Biochemist: The target is a bacterial O-acetyl-ADP-ribose deacetylase: MLEACRRLGGCPTGEARLTEGYLLPARYVIHTVGPVWQGGDCGEPALLAACYRNSLALAARQGVASIAFPAISCGVYGYPLEAACALAVTTLRHWLSGCDHPLLEVRLVAFDALALRAYQRALEA
The starting antibody Fv, numbered sequentially along each chain, is: VH: QVHLVQSGAEVKEPGSSVTVSCKASGGSFRNSYFSWVRQAPGQGLEWMGGILLLLGIATSAQRFQGRVTFTADESTTTVYMDLSSLRSDDTAVYYCARKEQHRDGGIILTLAGPLDSWGQGTLVTVSS VL: EIVMTQSPATLSLSSGERATLSCRASRSVNNVLAWYQQKPGQAPRLLIYDASKRATGFSARFAGSGSGTEFTLTISSLQSEDSAIYYCQQLIRPSSWTFGQGTKVEIK

Structural biologist: Every structure and outcome here comes from computational prediction, not measurement.

Biochemist: Give a verdict on heavy-chain G106V with L111N: tighter, looser, or the same predicted binding?

Structural biologist: About the same, so the starting design remains the parent sequence. Heavy-chain L111 lies against target L96, L103 and L104 and makes a backbone hydrogen bond with L104. Polar asparagine keeps only a glancing contact there. Meanwhile, the new valine reaches target R107, which heavy-chain I108 releases, and heavy-chain L109 and T110 pick up target leucines. The gains may offset the losses.

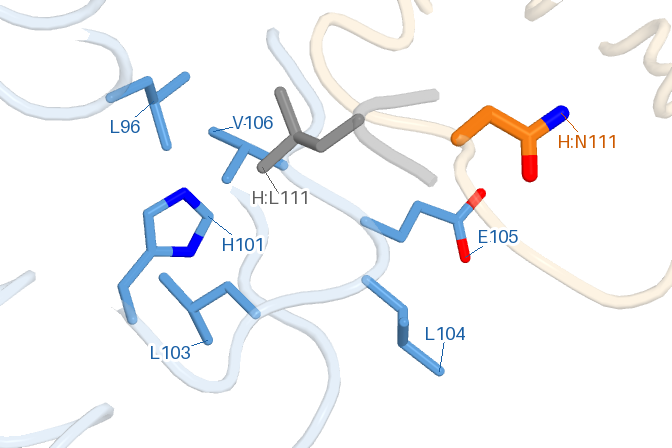
Heavy-chain L111N near target L96, L103 and L104, with the old side chain gray, the new one orange and target residues blue. The close-ups each come from a single predicted structure, whose polar contacts are dashed; the text goes by what most predictions agree on, which may be fewer bonds.

Biochemist: Characterise the binding outcome of heavy-chain A112R with light-chain R93H.

Structural biologist: Essentially unchanged in the prediction, and neither is kept. Heavy-chain position 112 trades a backbone hydrogen bond with target L104 for packing against it. Light-chain R93 only skims target D100, H101 and P102, whereas histidine settles against P102. These small exchanges appear to balance.

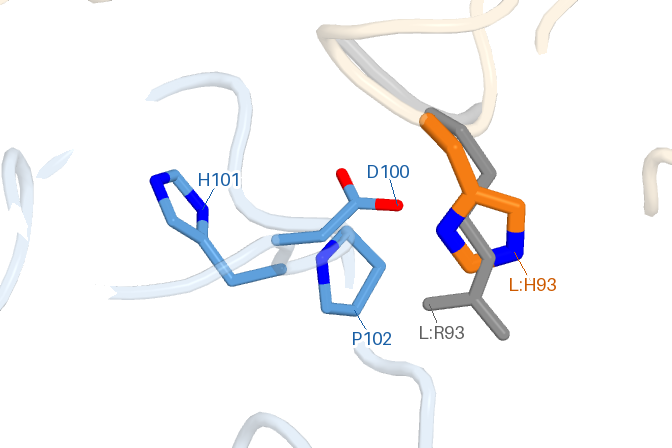
Light-chain R93H beside target D100, H101 and P102.

Biochemist: After heavy-chain L109I with light-chain V32Y, how well does the antibody bind?

Structural biologist: Probably better than before, and this variant becomes the parent sequence. At heavy-chain 109, in CDR-H3, isoleucine preserves the backbone hydrogen bond with target V106 but loses leucine's packing on V106 and L123. In CDR-L1, valine hardly reaches target L104, while the longer tyrosine covers both L104 and A65. Burying that nonpolar surface is a plausible source of the gain, though the replacements arrive together.

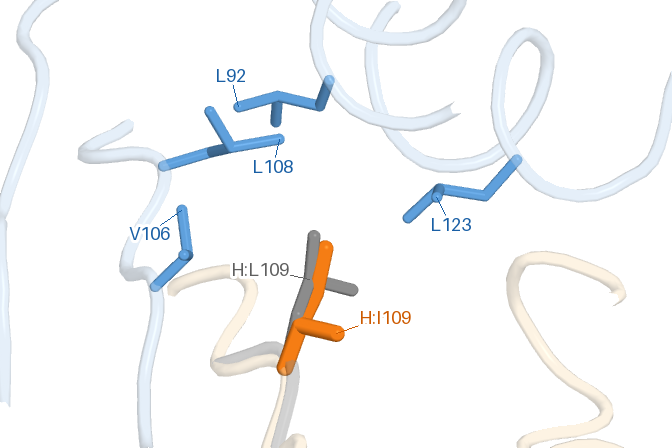
Heavy-chain L109I among target L92, V106, L108 and L123.

Biochemist: With heavy-chain R30Y and I109F, does the antibody become less sticky toward the target?

Structural biologist: No, it is predicted to be about equally sticky, so the parent sequence stands. Removing heavy-chain R30 ends a like-charge encounter with target R93, but also a hydrogen bond to the target L123 backbone, and tyrosine finds no lasting partner. Phenylalanine retains the backbone bond with target V106 and nestles among L92, V106, L108 and L123. Heavy-chain D104 also gains a salt bridge to target R107. Evidently, extra contacts need not add up to an improvement.

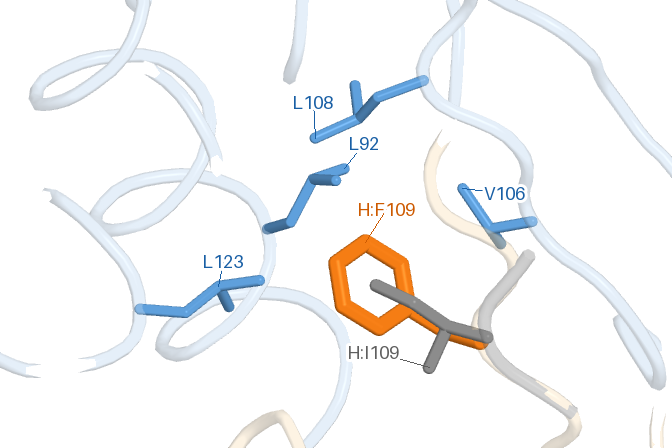
Heavy-chain I109F among target L92, V106, L108 and L123.

Biochemist: Tighter, looser, or the same for heavy-chain R30I with A112W?

Structural biologist: Far looser by prediction, and both are discarded. Isoleucine cannot supply arginine's side-chain hydrogen bond to target L123, and heavy-chain A112 only brushes target L104, perhaps leaving no room for tryptophan. The variant has no reliable bound arrangement, so I cannot describe new contacts or assign blame.

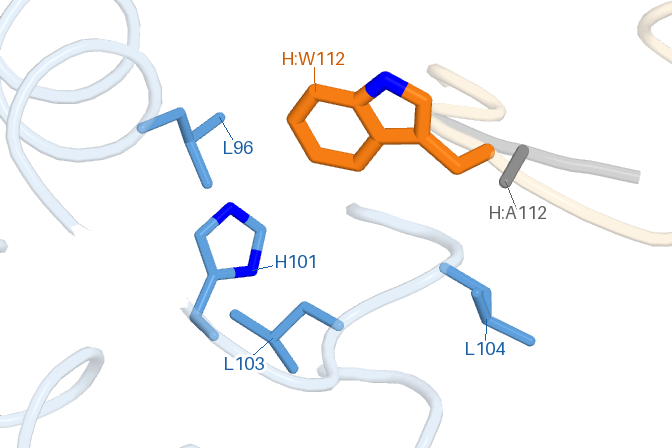
Heavy-chain A112W near target L96, H101, L103 and L104.

Biochemist: How would you characterise heavy-chain I108A?

Structural biologist: It impairs predicted binding and is dropped. Isoleucine rests on target E105 and R107, two strand residues whose charged tips sit on hydrocarbon stems. Alanine is probably too short to cover them, although its complex is too uncertain to inspect. As a lone replacement, it shows that this side chain matters to the prediction.

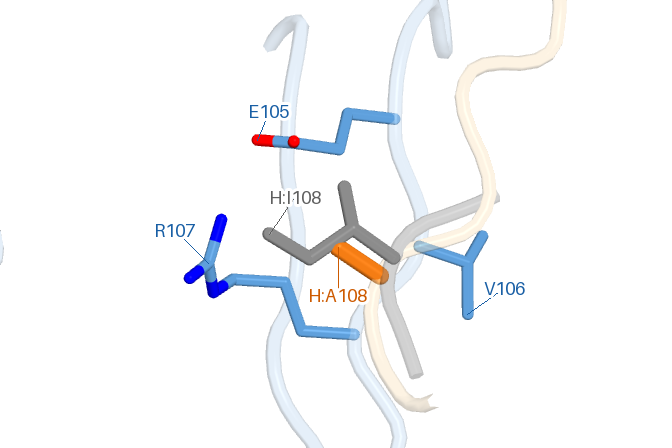
Heavy-chain I108A opposite target E105, V106 and R107.

Biochemist: How well does the antibody bind after light-chain P94M with S95T?

Structural biologist: Probably less well than before, so we keep the parent sequence. In CDR-L3, P94 presses against target L104, and S95 hydrogen-bonds to target D100. Methionine removes proline's backbone constraint, while threonine keeps a hydroxyl but adds a branch. Either might disturb the loop, but no dependable placement emerges to tell us.

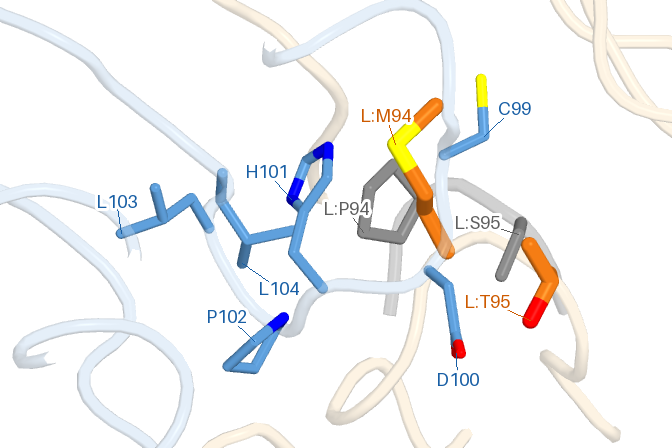
Light-chain P94M and S95T beside the target loop from C99 to L104.

Biochemist: Do heavy-chain L54I and I109L make it less sticky?

Structural biologist: No, modelled stickiness is about equal, and neither is retained. At heavy-chain 54, in CDR-H2, both isomers touch target L123 and make a backbone hydrogen bond to target R93. Restoring leucine at 109 recovers packing on target V106 and L123 without an overall benefit. That hints that the earlier gain owed more to light-chain Y32.

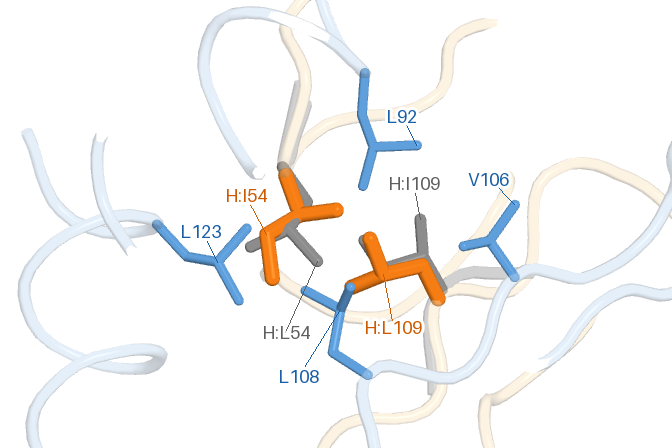
Heavy-chain I109L and L54I with target L92, V106, L108 and L123.

Biochemist: What is the verdict on heavy-chain L55Y: tighter, looser, or the same?

Structural biologist: Much looser, according to the prediction, so leucine stays. It leans on target R93, in a helix. Tyrosine is longer, flatter and tipped with a hydroxyl, and may fit poorly against that surface. This is an inference, since the model cannot place the variant with confidence.

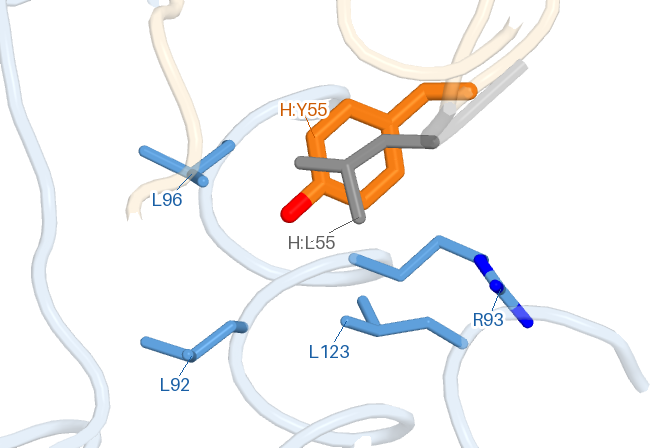
Heavy-chain L55Y near target L92, R93, L96 and L123.

Biochemist: Characterise the outcome of heavy-chain L54I with light-chain Y32F.

Structural biologist: Impaired binding is predicted, and the pair is set aside. Isoleucine preserves the contacts with target R93 and L123, and phenylalanine still covers target A65 and L104, so the contacts do not explain the decline. Because L54I was tolerated in another pairing, suspicion falls on losing the tyrosine hydroxyl, though that change is not isolated.

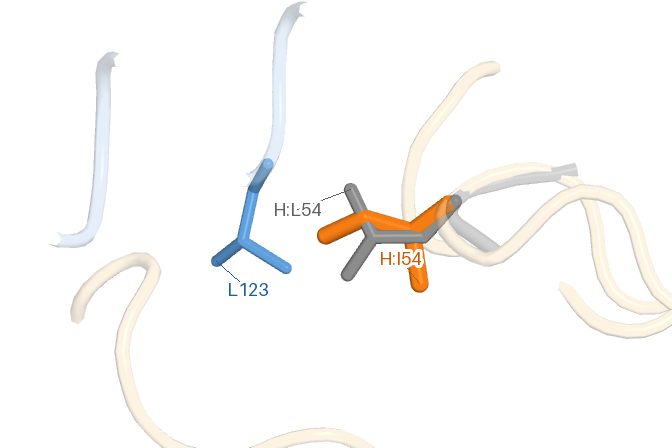
Heavy-chain L54I beside target L123.

Biochemist: After heavy-chain L54Q with L55W, how well does it bind?

Structural biologist: Probably less well, leaving the parent sequence in place. These leucines meet target L123 and R93, respectively. Glutamine brings a polar amide to a greasy contact, and tryptophan brings bulk where tyrosine already fared poorly. Both are plausible liabilities, but there is no trustworthy structure to separate them.

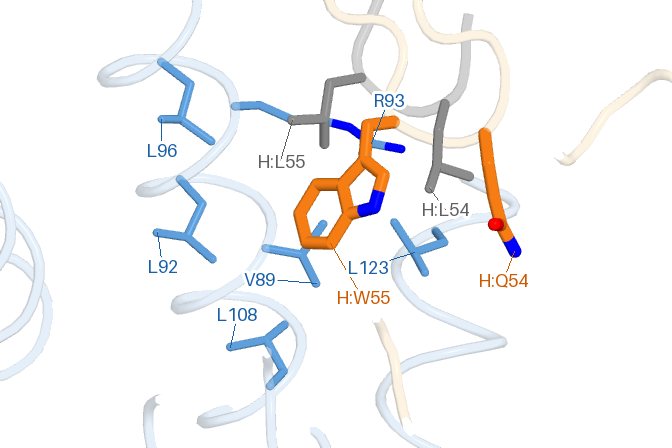
Heavy-chain L55W and L54Q near target L92, R93, L96 and L123.

Biochemist: Is the variant with light-chain Y32F and I92D less sticky?

Structural biologist: Yes, it is expected to be less sticky, and it goes no further. Y32 covers target A65 and L104, while light-chain I92 grazes target P102 and L104. Aspartate would put a charge beside nonpolar residues, and the hydroxyl at 32 is again missing. Either could contribute, and the new contacts remain unresolved.

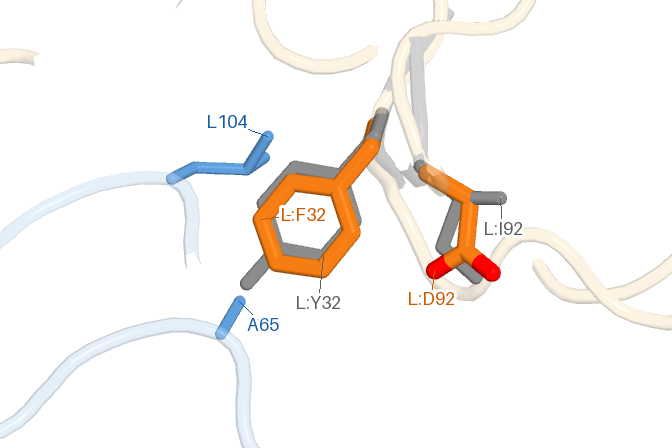
Light-chain Y32F and I92D near target A65 and L104.

Biochemist: Your verdict on heavy-chain G106E with light-chain Y32H?

Structural biologist: Tighter in the prediction, making this the parent sequence. Glycine only skirts target L108 and L116, whereas glutamate forms a salt bridge with target R107. Histidine holds on to target L104 but gives up A65, and light-chain R93 gains contact with target H101. The charge pairing is an attractive explanation, but histidine may share the credit: like tyrosine, and unlike phenylalanine, it combines a ring with a polar group.

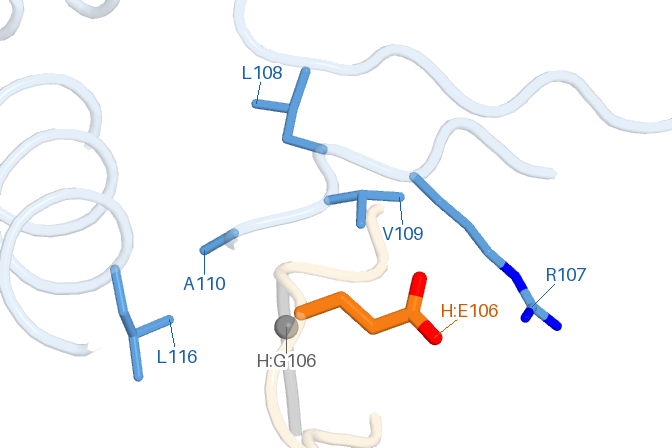
Heavy-chain G106E near target R107, L108 and L116.

Biochemist: What is the binding outcome of heavy-chain L55W with G105W?

Structural biologist: Predicted binding is severely impaired, and neither is adopted. Tryptophan at 55 extends leucine's contact with target R93 to L92 and L96. At 105, where glycine scarcely meets target A110, tryptophan makes a backbone hydrogen bond to it and touches target D112 and A113. However, heavy-chain I57 loses its packing on target L96, heavy-chain I109 on V106, and light-chain H32 on L104. The large rings may be displacing better-fitting contacts.

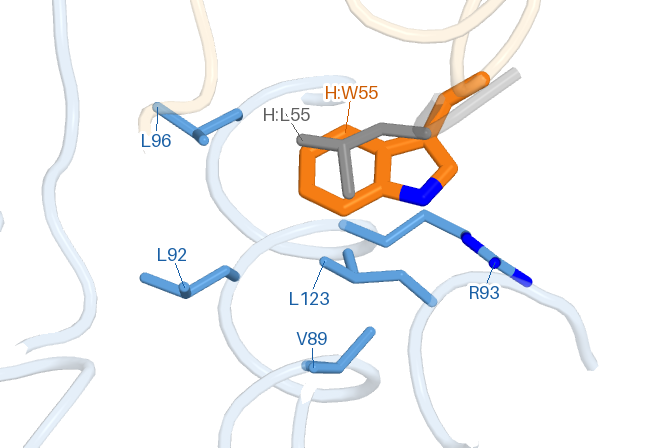
Heavy-chain L55W near target V89, L92, R93, L96 and L123.

Biochemist: How well does it bind after heavy-chain Y33L?

Structural biologist: Probably better than before, and it is carried into the parent sequence. Neither tyrosine nor leucine at this CDR-H1 position touches the target consistently, so the contacts offer no explanation. An indirect effect on neighbouring loops is possible, but speculative.

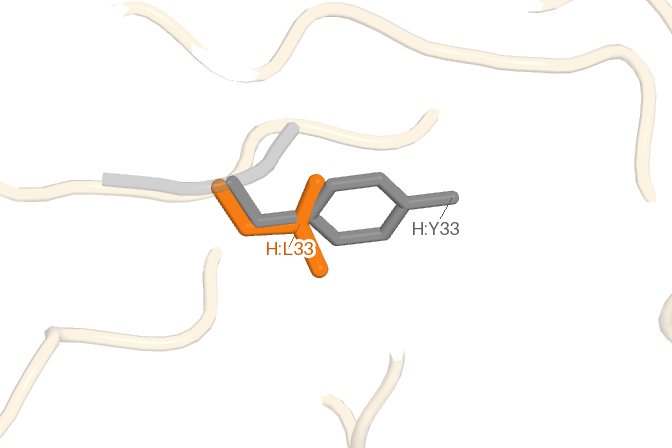
Heavy-chain Y33L, with no target residue close enough to be drawn.

Biochemist: Does light-chain S95W make the antibody less sticky?

Structural biologist: No, it is computed to be about as sticky, and serine stays. The hydrogen bond to target D100 disappears, and tryptophan finds no stable contact. Elsewhere, heavy-chain L55 takes over target L96 from heavy-chain I57. The serine's bond therefore seems dispensable in this setting.

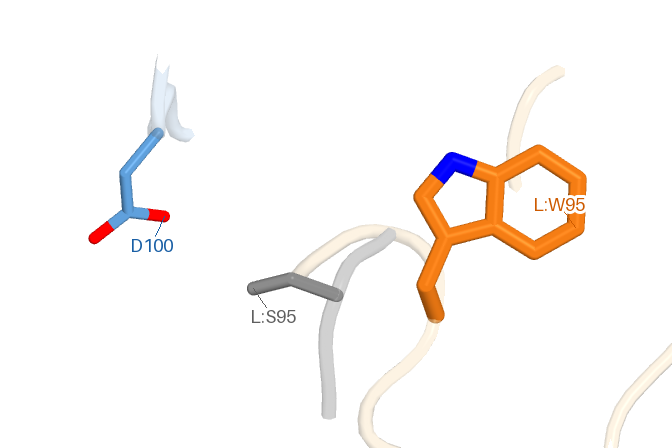
Light-chain S95W beside target D100.

Biochemist: Which design comes out best overall?

Structural biologist: The one carrying heavy-chain Y33L, G106E and L109I, plus light-chain H32 in place of the original valine. It is predicted to bind far better than the start, with moderate confidence in its interface.

Its sequence is: VH: QVHLVQSGAEVKEPGSSVTVSCKASGGSFRNSLFSWVRQAPGQGLEWMGGILLLLGIATSAQRFQGRVTFTADESTTTVYMDLSSLRSDDTAVYYCARKEQHRDGEIIITLAGPLDSWGQGTLVTVSS VL: EIVMTQSPATLSLSSGERATLSCRASRSVNNHLAWYQQKPGQAPRLLIYDASKRATGFSARFAGSGSGTEFTLTISSLQSEDSAIYYCQQLIRPSSWTFGQGTKVEIK

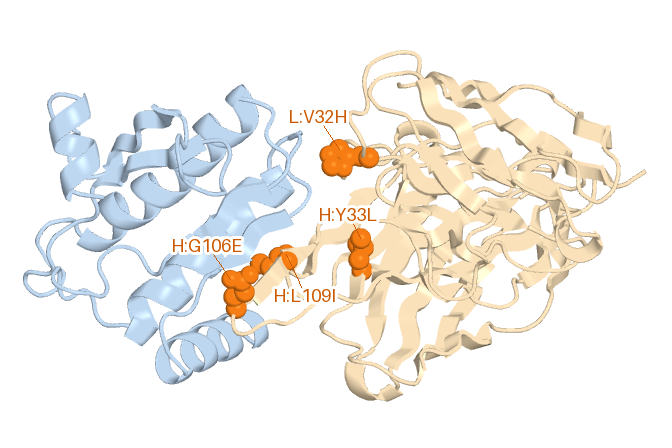
The final complex, with the target pale blue, the antibody pale orange and side chains that differ from the start as orange spheres.

Biochemist: What does this target want from a binder?

Structural biologist: The predictions favor a CDR-H3 running alongside the target's strand, with heavy-chain I107, I109 and L111 making backbone hydrogen bonds to target L108, V106 and L104. Their hydrophobic side chains cover target L116 and L123, V106, and the L96, L103 and L104 patch, respectively. Heavy-chain 109 appears to accept leucine, isoleucine or phenylalanine. Heavy-chain 108 needs more than alanine to cover target E105 and R107, and glutamate at heavy-chain 106 complements that arginine.

Around this core, they favor medium-sized aliphatic residues at heavy-chain 54 and 55 against the target's helices, and a ring with a polar group at light-chain 32 against target L104. Leucine at heavy-chain 33 helps without direct contact, and light-chain P94 is prudent to retain beside the target's loop.

They argue against aromatic bulk at heavy-chain 55. Less certainly, since these appear only in pairs, they disfavor tryptophan at heavy-chain 105 or 112, glutamine at heavy-chain 54, phenylalanine at light-chain 32 and aspartate at light-chain 92.